# A nanobody against a DUF1902 protein, change by change

Let's begin with a glutamate. It sits on a strand of our target, a DUF1902 domain-containing protein from Pelistega, where the starting nanobody meets it with both an aromatic ring and a positive charge. Every structure and binding effect I describe is a computational prediction; nothing is measured.

Here is the target: MFKYRVGLPFWRSLARMGITLSVMIEVLHDNEANVFVVTSPNLHGLIVEASDIKALLHEIHSSIDELLYEELSHQVNVNIKIAGVAYV

And here is the starting nanobody: QVQLVESGGGLVQAGGSLRLSCAASGSISGVIRMGWYRQAPGKQRELVAAIYSNGKARYADSVKGRFTISRDNAKNTVYLQMNSLKPGDTAVYYCNLLQNLDGEYDKYWGQGTQVTVSS

This is the structural model for those sequences.
């Protein structure tokens, strides 16, 4: 399955043609606050925080879908890739 | 490097209000979250409220409807308006800032400000 990264040239046109979009995420574990924080280097505005991994994954998918729908006005297929994991 | 200066703590009667302020200075680009945590004696530090760079706010269940977090971007300052205070809100309140500069995450804490709610 061909995947095209959000933010590269023509990504909106390729999404309209049904091509799966790739979103990179970074996962931060804030141990003192007992939460996970997720951001994205290529989908700006993605910020998700949860204290549980299962809830985090659900919220990541939901938030990405909302952001992309806001941008594209239609639903798209999305592949999520973890670009990094950090602790603070 | 980031410095956080808290103010506004004190002694207040139950049902009263306080407003906490936290001013950030120094190298303040890349901020993703500012917020307030609290720690009562013998308890773990807990999130009270946070405001994110995308404008969203998050609150602990125990303070929803009573506390409001807000941000003044021009002054790089966050505020916590605390209404309908209860003795259970007694704690040291810490300002916290989470920063991401090119994939390097740093977290900063203030020195804390005491809030005491008497019955």
């Amino acid at each position: 399955m061909f995947k095209y990264r959000v933010g590269l040239p023509f990504w909106r046109s390729l999404a309209r043609m049904g091509i799966t979009l790739s979103v990179m995420i970074e996962v931060l574990h804030d141990n003192e606050a007992n939460v996970f924080v997720v951001t994205s280097p290529n989908l700006h505005g993605l910020i998700v925080e949860a204290s549980d991994i299962k809830a985090l994954l659900h919220e990541i998918h939901s938030s990405i879908d909302e952001l992309l729908y806001e941008e594209l006005s239609h639903q798209v297929n999305v592949n999520i890739k973890i670009a990094g994991v950090a602790y603070v | 490097q980031v410095q956080l200066v808290e103010s506004g703590g004190g002694l207040v009667q139950a049902g009263g209000s306080l407003r906490l302020s936290c001013a950030a200075s120094g190298s303040i680009s890349g901020v993703i979250r500012m917020g307030w945590y609290r720690q009562a004696p013998g308890k773990q530090r807990e999130l009270v409220a946070a405001i994110y760079s995308n404008g969203k706010a998050r609150y602990a269940d125990s303070v929803k409807g009573r506390f409001t977090i807000s941000r003044d971007n021009a002054k790089n300052t966050v505020y916590l308006q605390m209404n309908s205070l209860k003795p259970g809100d007694t704690a040291v309140y810490y300002c916290n800032l989470l920063q991401n500069l090119d994939g390097e995450y740093d977290k900063y804490w203030g020195q804390g400000t005491q809030v005491t709610v008497s019955s």

I number each chain sequentially, without an antibody numbering scheme. Our glutamate is the target's Glu49, contacted by Tyr52 and Arg58 in the binder's CDR2. From CDR1, Arg33 pairs with the target's Asp30, while CDR3 contributes Leu98, Tyr105 and Lys107. Each round alters the best binder so far, which I call the reference.

## Lysine in place of Tyr52, phenylalanine in place of Lys107

Once these changes are made, the predicted interaction is undermined, and the binder cannot be placed reliably. In the reference, Tyr52 rests against the target's Ile47 and Glu49, and Lys107 forms salt bridges with its Asp30 and Glu32. We remove a ring and a well-placed charge together, so either could be responsible.

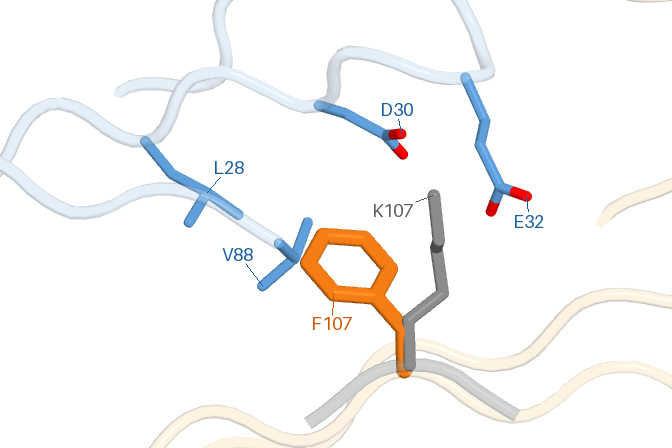
Phenylalanine in place of Lys107, overlaid on the earlier pose, with the old side chain gray, the new one orange and the target's Leu28, Asp30, Glu32 and Val88 blue. Each close-up shows one of several predicted models, with close polar atoms joined by dashes; a bond that most other predictions lack is treated as absent in the text.

## Lysine in place of Arg58

This variant is predicted to bind more tightly and becomes the reference. Arg58 packs against the target's Glu49 and forms a salt bridge with it, whereas lysine only grazes Glu49 and Ala33. The contacts don't explain the gain, but notice that a salt bridge can be expendable.

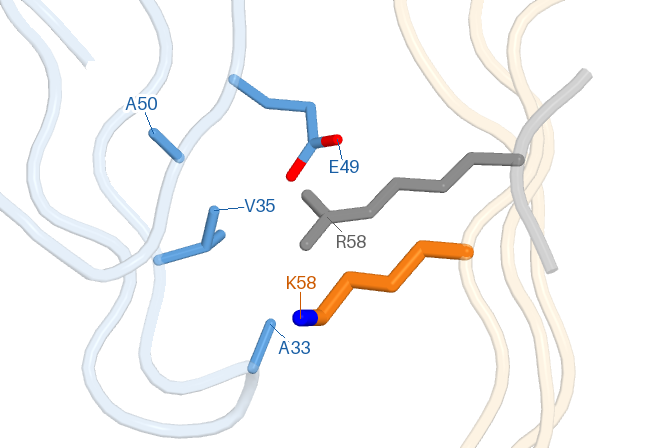
Lysine in place of Arg58, beside the target's Ala33, Val35 and Glu49.

## Asparagine in place of Arg33

Computationally, this binder performs comparably, so we keep the reference. The short, neutral asparagine gives up the salt bridge to the target's Asp30 and finds no lasting partner. Meanwhile, the binder's Asn100 gains a hydrogen bond to the target's Glu26, and Tyr105 loses one to its Thr39. Perhaps these effects balance.

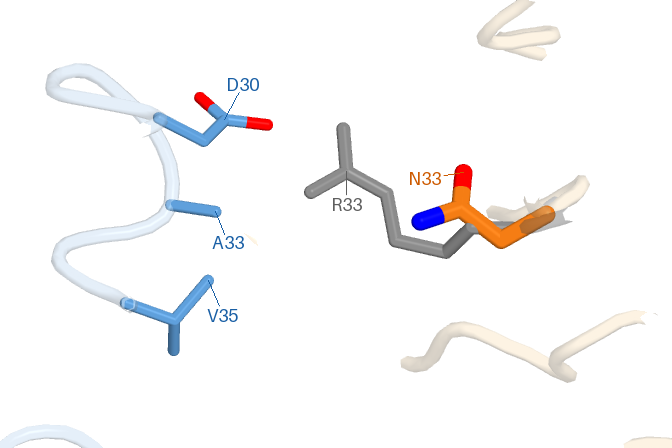
Asparagine in place of Arg33, near the target's Asp30, Ala33 and Val35.

## Aspartate in place of Ser53, serine in place of Gly103

With this pair, the modelled interaction weakens and the pose becomes uncertain. Ser53 in CDR2 only brushes the target's Ile47, as Gly103 in CDR3 does its Glu26. Such light contacts explain little. Aspartate may be unwelcome near an acidic surface, or the loop may need glycine's flexibility.

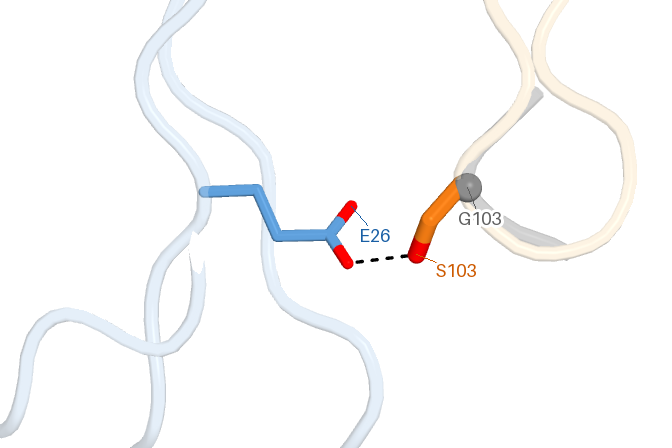
Serine in place of Gly103, near the target's Glu26.

## Tyrosine in place of Arg33, phenylalanine in place of Tyr105

Here we predict far weaker binding, with no dependable pose. Tyr105 lies against the target's Leu28, Ala86 and Val88 and hydrogen-bonds to its Glu26 and Thr39. Phenylalanine keeps the ring but lacks the hydroxyl. That is a plausible cost, though a bulky ring also replaces the binder's bridge to Asp30.

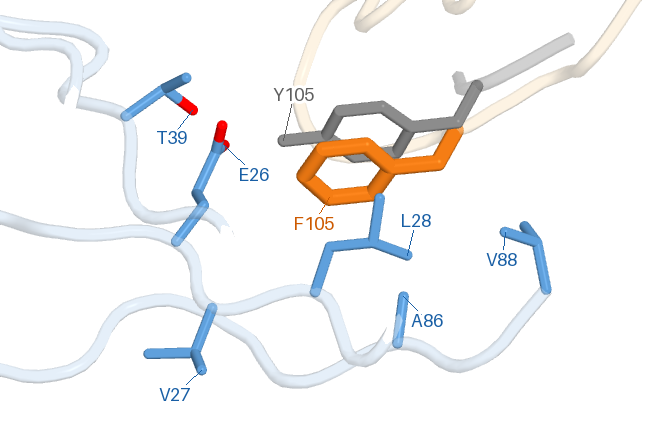
Phenylalanine in place of Tyr105, among the target's Glu26, Leu28, Thr39, Ala86 and Val88.

## Lysine in place of Asn100, tyrosine in place of Lys107

In the calculation, this binder compares very unfavorably and has no clear placement. Asn100 in CDR3 merely skims the target's Glu26 and Thr39. Lys107 does more, pairing with its Asp30 and Glu32, so I suspect that lost charge, without being able to separate the changes.

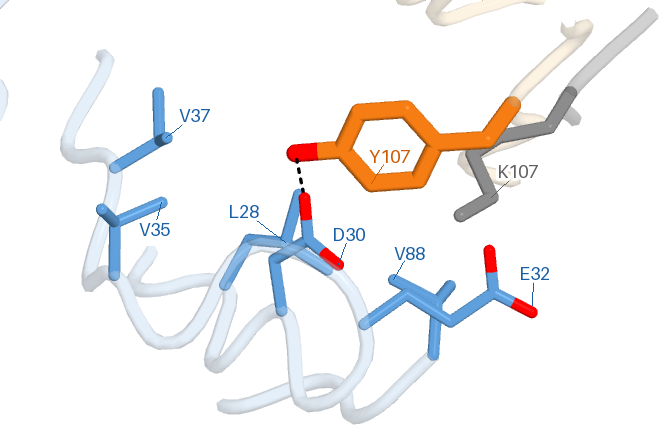
Tyrosine in place of Lys107, near the target's Leu28, Asp30, Glu32 and Val88.

## Phenylalanine in place of Tyr52, tyrosine in place of Asn100

Once both are in, the predicted interaction strengthens, and we carry them forward. Phe52 keeps tyrosine's packing on the target's Ile47 and Glu49 but leaves Val37, while Tyr100 makes no persistent contact.

The pose also shifts. The binder's Arg33 and framework Tyr37 now reach the target's Glu49, while Asn54, Leu98 and Tyr105 give up some contacts. The benefit may come from this reseating, and neither change can claim it alone.

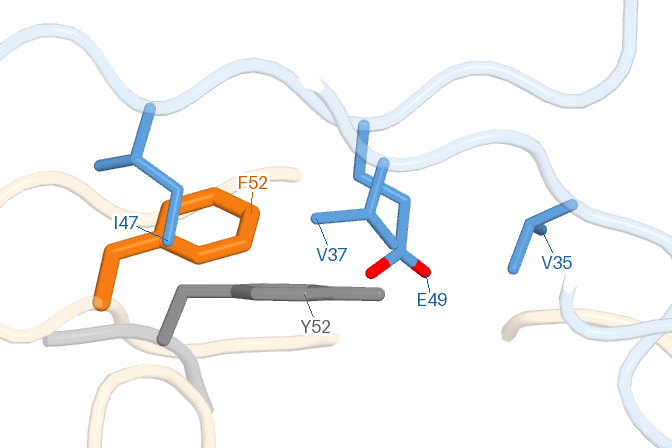
Phenylalanine in place of Tyr52, with the target's Val35, Val37, Ile47 and Glu49.

## Isoleucine in place of Arg33, asparagine in place of Lys107

We expect this variant to bind much less tightly, and its pose is unresolved. In the reference, Arg33 bridges to the target's Asp30 and Glu49, and Lys107 to its Asp30 and Glu32, besides hydrogen-bonding to the Val88 backbone. Neutralizing both probably leaves this acidic patch short of partners.

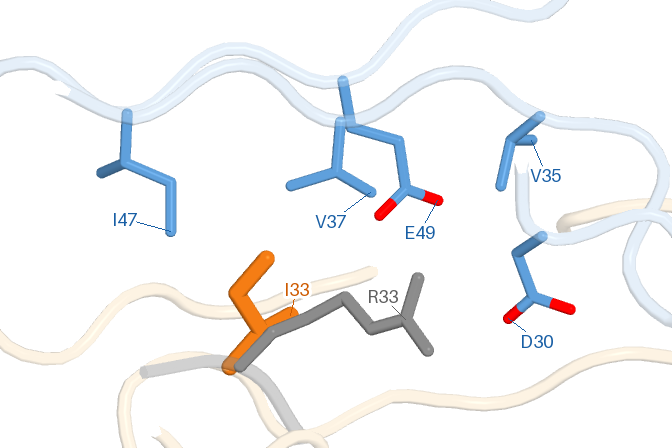
Isoleucine in place of Arg33, overlaid on the earlier pose near the target's Asp30, Val35 and Glu49.

## Histidine in place of Phe52, leucine in place of Tyr105

Computationally, this binder fares far worse, with no trustworthy pose. Histidine brings a more polar ring to the position facing the target's Ile47 and Glu49. Leucine stays hydrophobic but cannot supply tyrosine's hydrogen bonds to the target's Glu26 and Thr39. Either mismatch could matter.

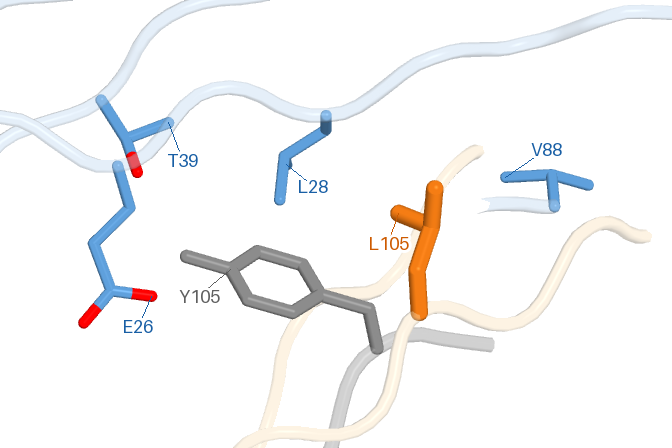
Leucine in place of Tyr105, beside the target's Glu26, Leu28, Thr39 and Val88.

## Threonine in place of Arg33, arginine in place of Asn96

With these changes, the predicted interaction is badly undermined and the placement is doubtful. Threonine cannot reproduce Arg33's salt bridges to the target's Asp30 and Glu49. Asn96, at the base of CDR3, lightly touches that same aspartate, but an arginine there evidently does not compensate.

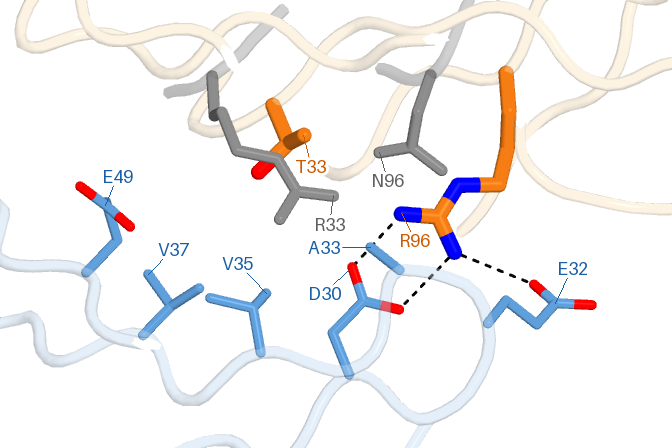
Threonine in place of Arg33 and arginine in place of Asn96, near the target's Asp30, Glu32 and Glu49.

## Arginine in place of Asn96

This variant, too, is predicted to bind far less tightly, without a settled pose. Now the change is isolated, and it suffices to do the damage. A positive charge near the target's Asp30 sounds attractive, but the long side chain may crowd the interface or disturb the base of the loop.

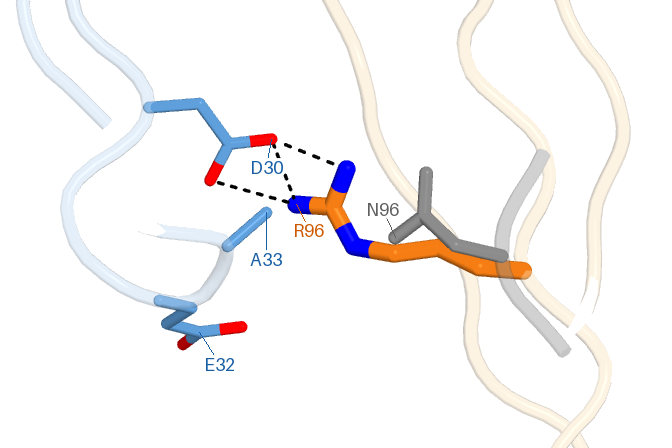
Arginine in place of Asn96, near the target's Asp30, Glu32 and Ala33.

## Asparagine in place of Lys56, arginine in place of Glu104

In the model, this binder compares favorably, and it becomes our reference. Position 56 in CDR2 loses a salt bridge to the target's Glu66, and the binder's Lys58 stops packing on its Glu49. Neither new side chain holds a contact, nor does the old Glu104 in CDR3. The contacts offer no explanation, though a more positive binder might suit this acidic site.

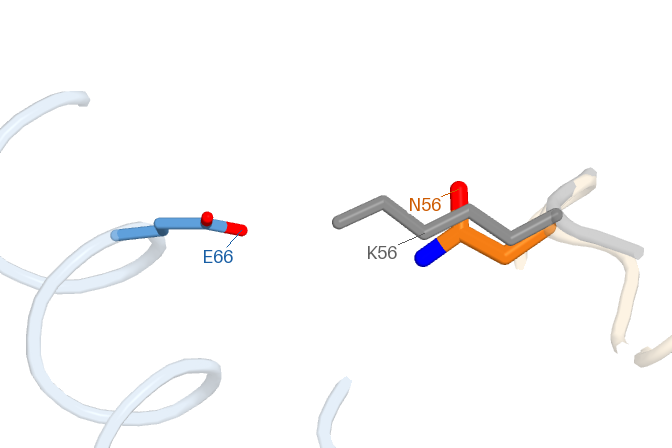
Asparagine in place of Lys56, with the target's Glu66.

## Asparagine in place of Arg33, asparagine in place of Tyr100

Once these are made, the predicted interaction strengthens, and we keep both. Asn33 abandons the salt bridges to the target's Asp30 and Glu49. The restored Asn100 just reaches its Thr39, where tyrosine has no regular partner.

Again the pose shifts. The binder's Ile32 now packs on the target's Val37. In the framework, Tyr37 moves from the target's Ala33 and Glu49 to its Glu32, and Arg45 trades a hydrogen bond with Asn34 for a salt bridge with that same Glu32. Asn33 alone makes little difference in our earlier round, so its value may depend on its surroundings.

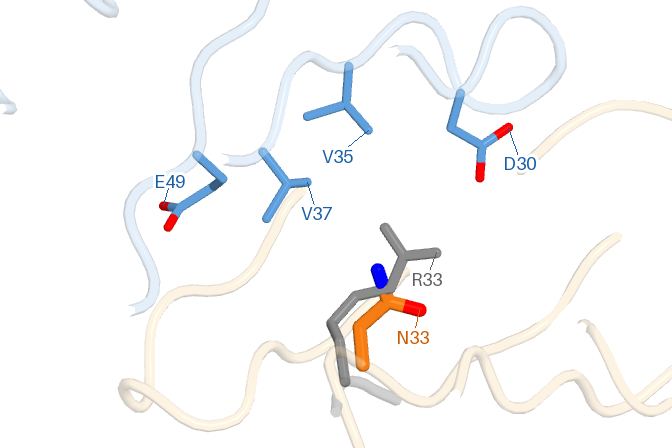
Asparagine in place of Arg33, with the target's Asp30, Val35, Val37 and Glu49.

## Serine in place of Gly103, asparagine in place of Tyr105

Predicted binding is much weaker for this variant, and no convincing pose emerges. Asparagine can form hydrogen bonds, but it lacks the reach and surface with which Tyr105 covers the target's Glu26, Leu28, Ala86 and Val88. Ser103, near that glutamate, appears in a second unfavorable pair and may contribute too.

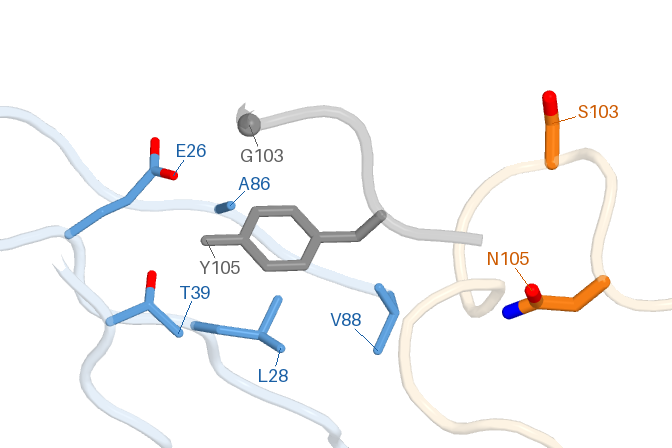
Asparagine in place of Tyr105 and serine in place of Gly103, overlaid on the earlier pose near the target's Glu26, Leu28 and Thr39.

## Tyrosine in place of Lys58, leucine in place of Tyr105

Computationally, this binder falls far behind, its position uncertain. By now Lys58 hydrogen-bonds to the target's Ser51 and Asn34 backbone and lies against its Val35, an arrangement a rigid ring may struggle to copy. Leucine again removes Tyr105's hydrogen bonds, so we have two plausible causes.

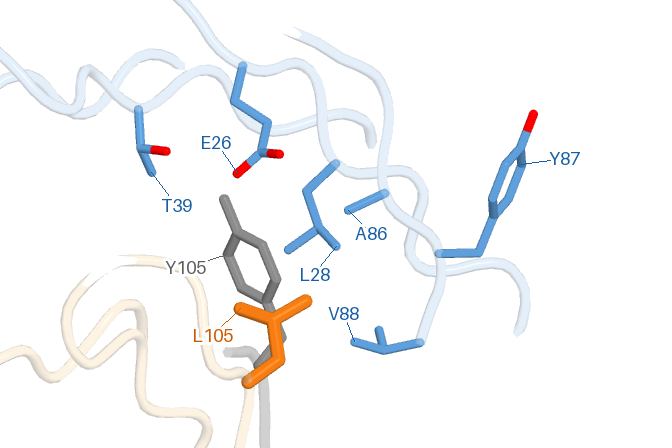
Leucine in place of Tyr105, overlaid on the earlier pose beside the target's Glu26, Leu28, Thr39 and Val88.

## Valine in place of Ile32, methionine in place of Phe52

With this pair, the modelled interaction is severely weakened and cannot be pinned to a pose. Ile32 in CDR1 sits against the target's Val37, Thr39 and Ile47, and Phe52 against its Val35 and Glu49. Both replacements are hydrophobic, but valine is shorter and methionine more flexible, which suggests that shape matters.

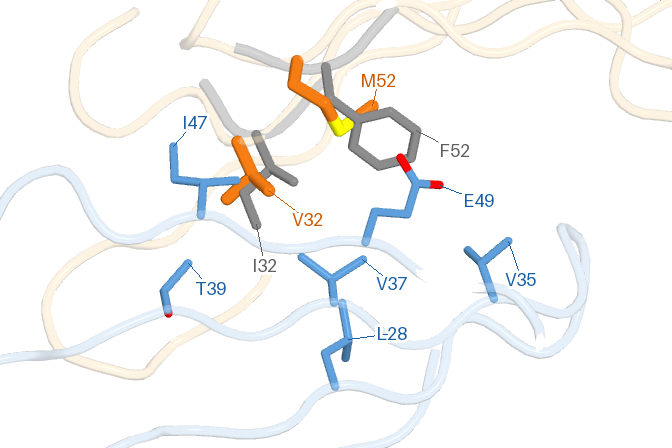
Valine in place of Ile32 and methionine in place of Phe52, among the target's Val35, Val37, Thr39, Ile47 and Glu49.

## Tyrosine in place of Phe52

This reversion is predicted to bind less tightly, so phenylalanine stays. The ring keeps the target's Glu49 but exchanges Val35 for Ile47, and the binder's Ile32 loses its packing on the target's Val37. Only a hydroxyl differs, and I infer that it nudges the ring away from the better fit.

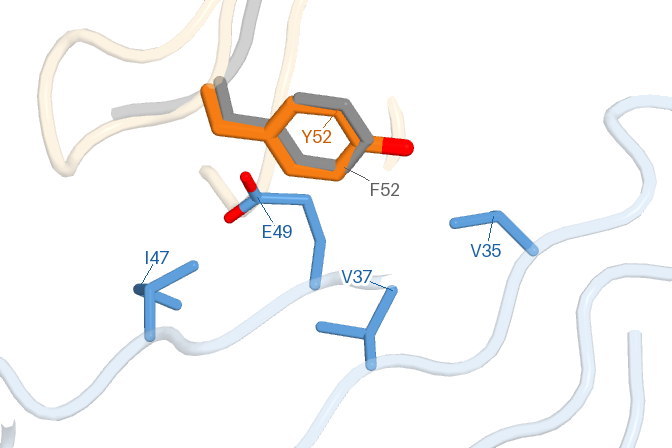
Tyrosine in place of Phe52, beside the target's Val35, Val37, Ile47 and Glu49.

## What this target wants

Our best design is the reference from the round with two asparagines: QVQLVESGGGLVQAGGSLRLSCAASGSISGVINMGWYRQAPGKQRELVAAIFSNGNAKYADSVKGRFTISRDNAKNTVYLQMNSLKPGDTAVYYCNLLQNLDGRYDKYWGQGTQVTVSS

It carries Asn33, Phe52, Asn56, Lys58 and Arg104. It is predicted to bind far better than the starting nanobody, and its interface is modelled with confidence.

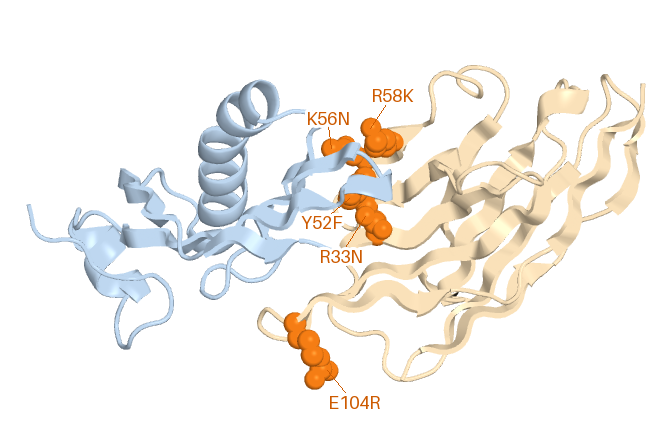
The final complex, with the target pale blue, the binder pale orange and the side chains that differ from the start as orange spheres.

The predictions favor closely fitting hydrophobic side chains at binder positions 32 and 52: isoleucine on the target's Val37 and Ile47, and phenylalanine, preferred to tyrosine, on its Val35. Around them are polar partners, with Asn54 and Asn56 hydrogen-bonding to the target's Glu49, and Lys58 to its Asn34 and Ser51.

In CDR3, they favor tyrosine at 105, offering a ring for the target's Leu28 and a hydroxyl for its Glu26 and Thr39, while Leu98 covers its Val88. Lys107 supplies positive charge for the target's Asp30 and Glu32, joined at Glu32 by the framework's Arg45. Every variant replacing Tyr105 or Lys107 fares worse, although each also carries a second change.

Finally, the predictions argue against arginine at 96, and against collecting salt bridges for their own sake, since favored designs give them up at 33, 56 and 58. Positive charge seems to help this binder only where the side chain also fits.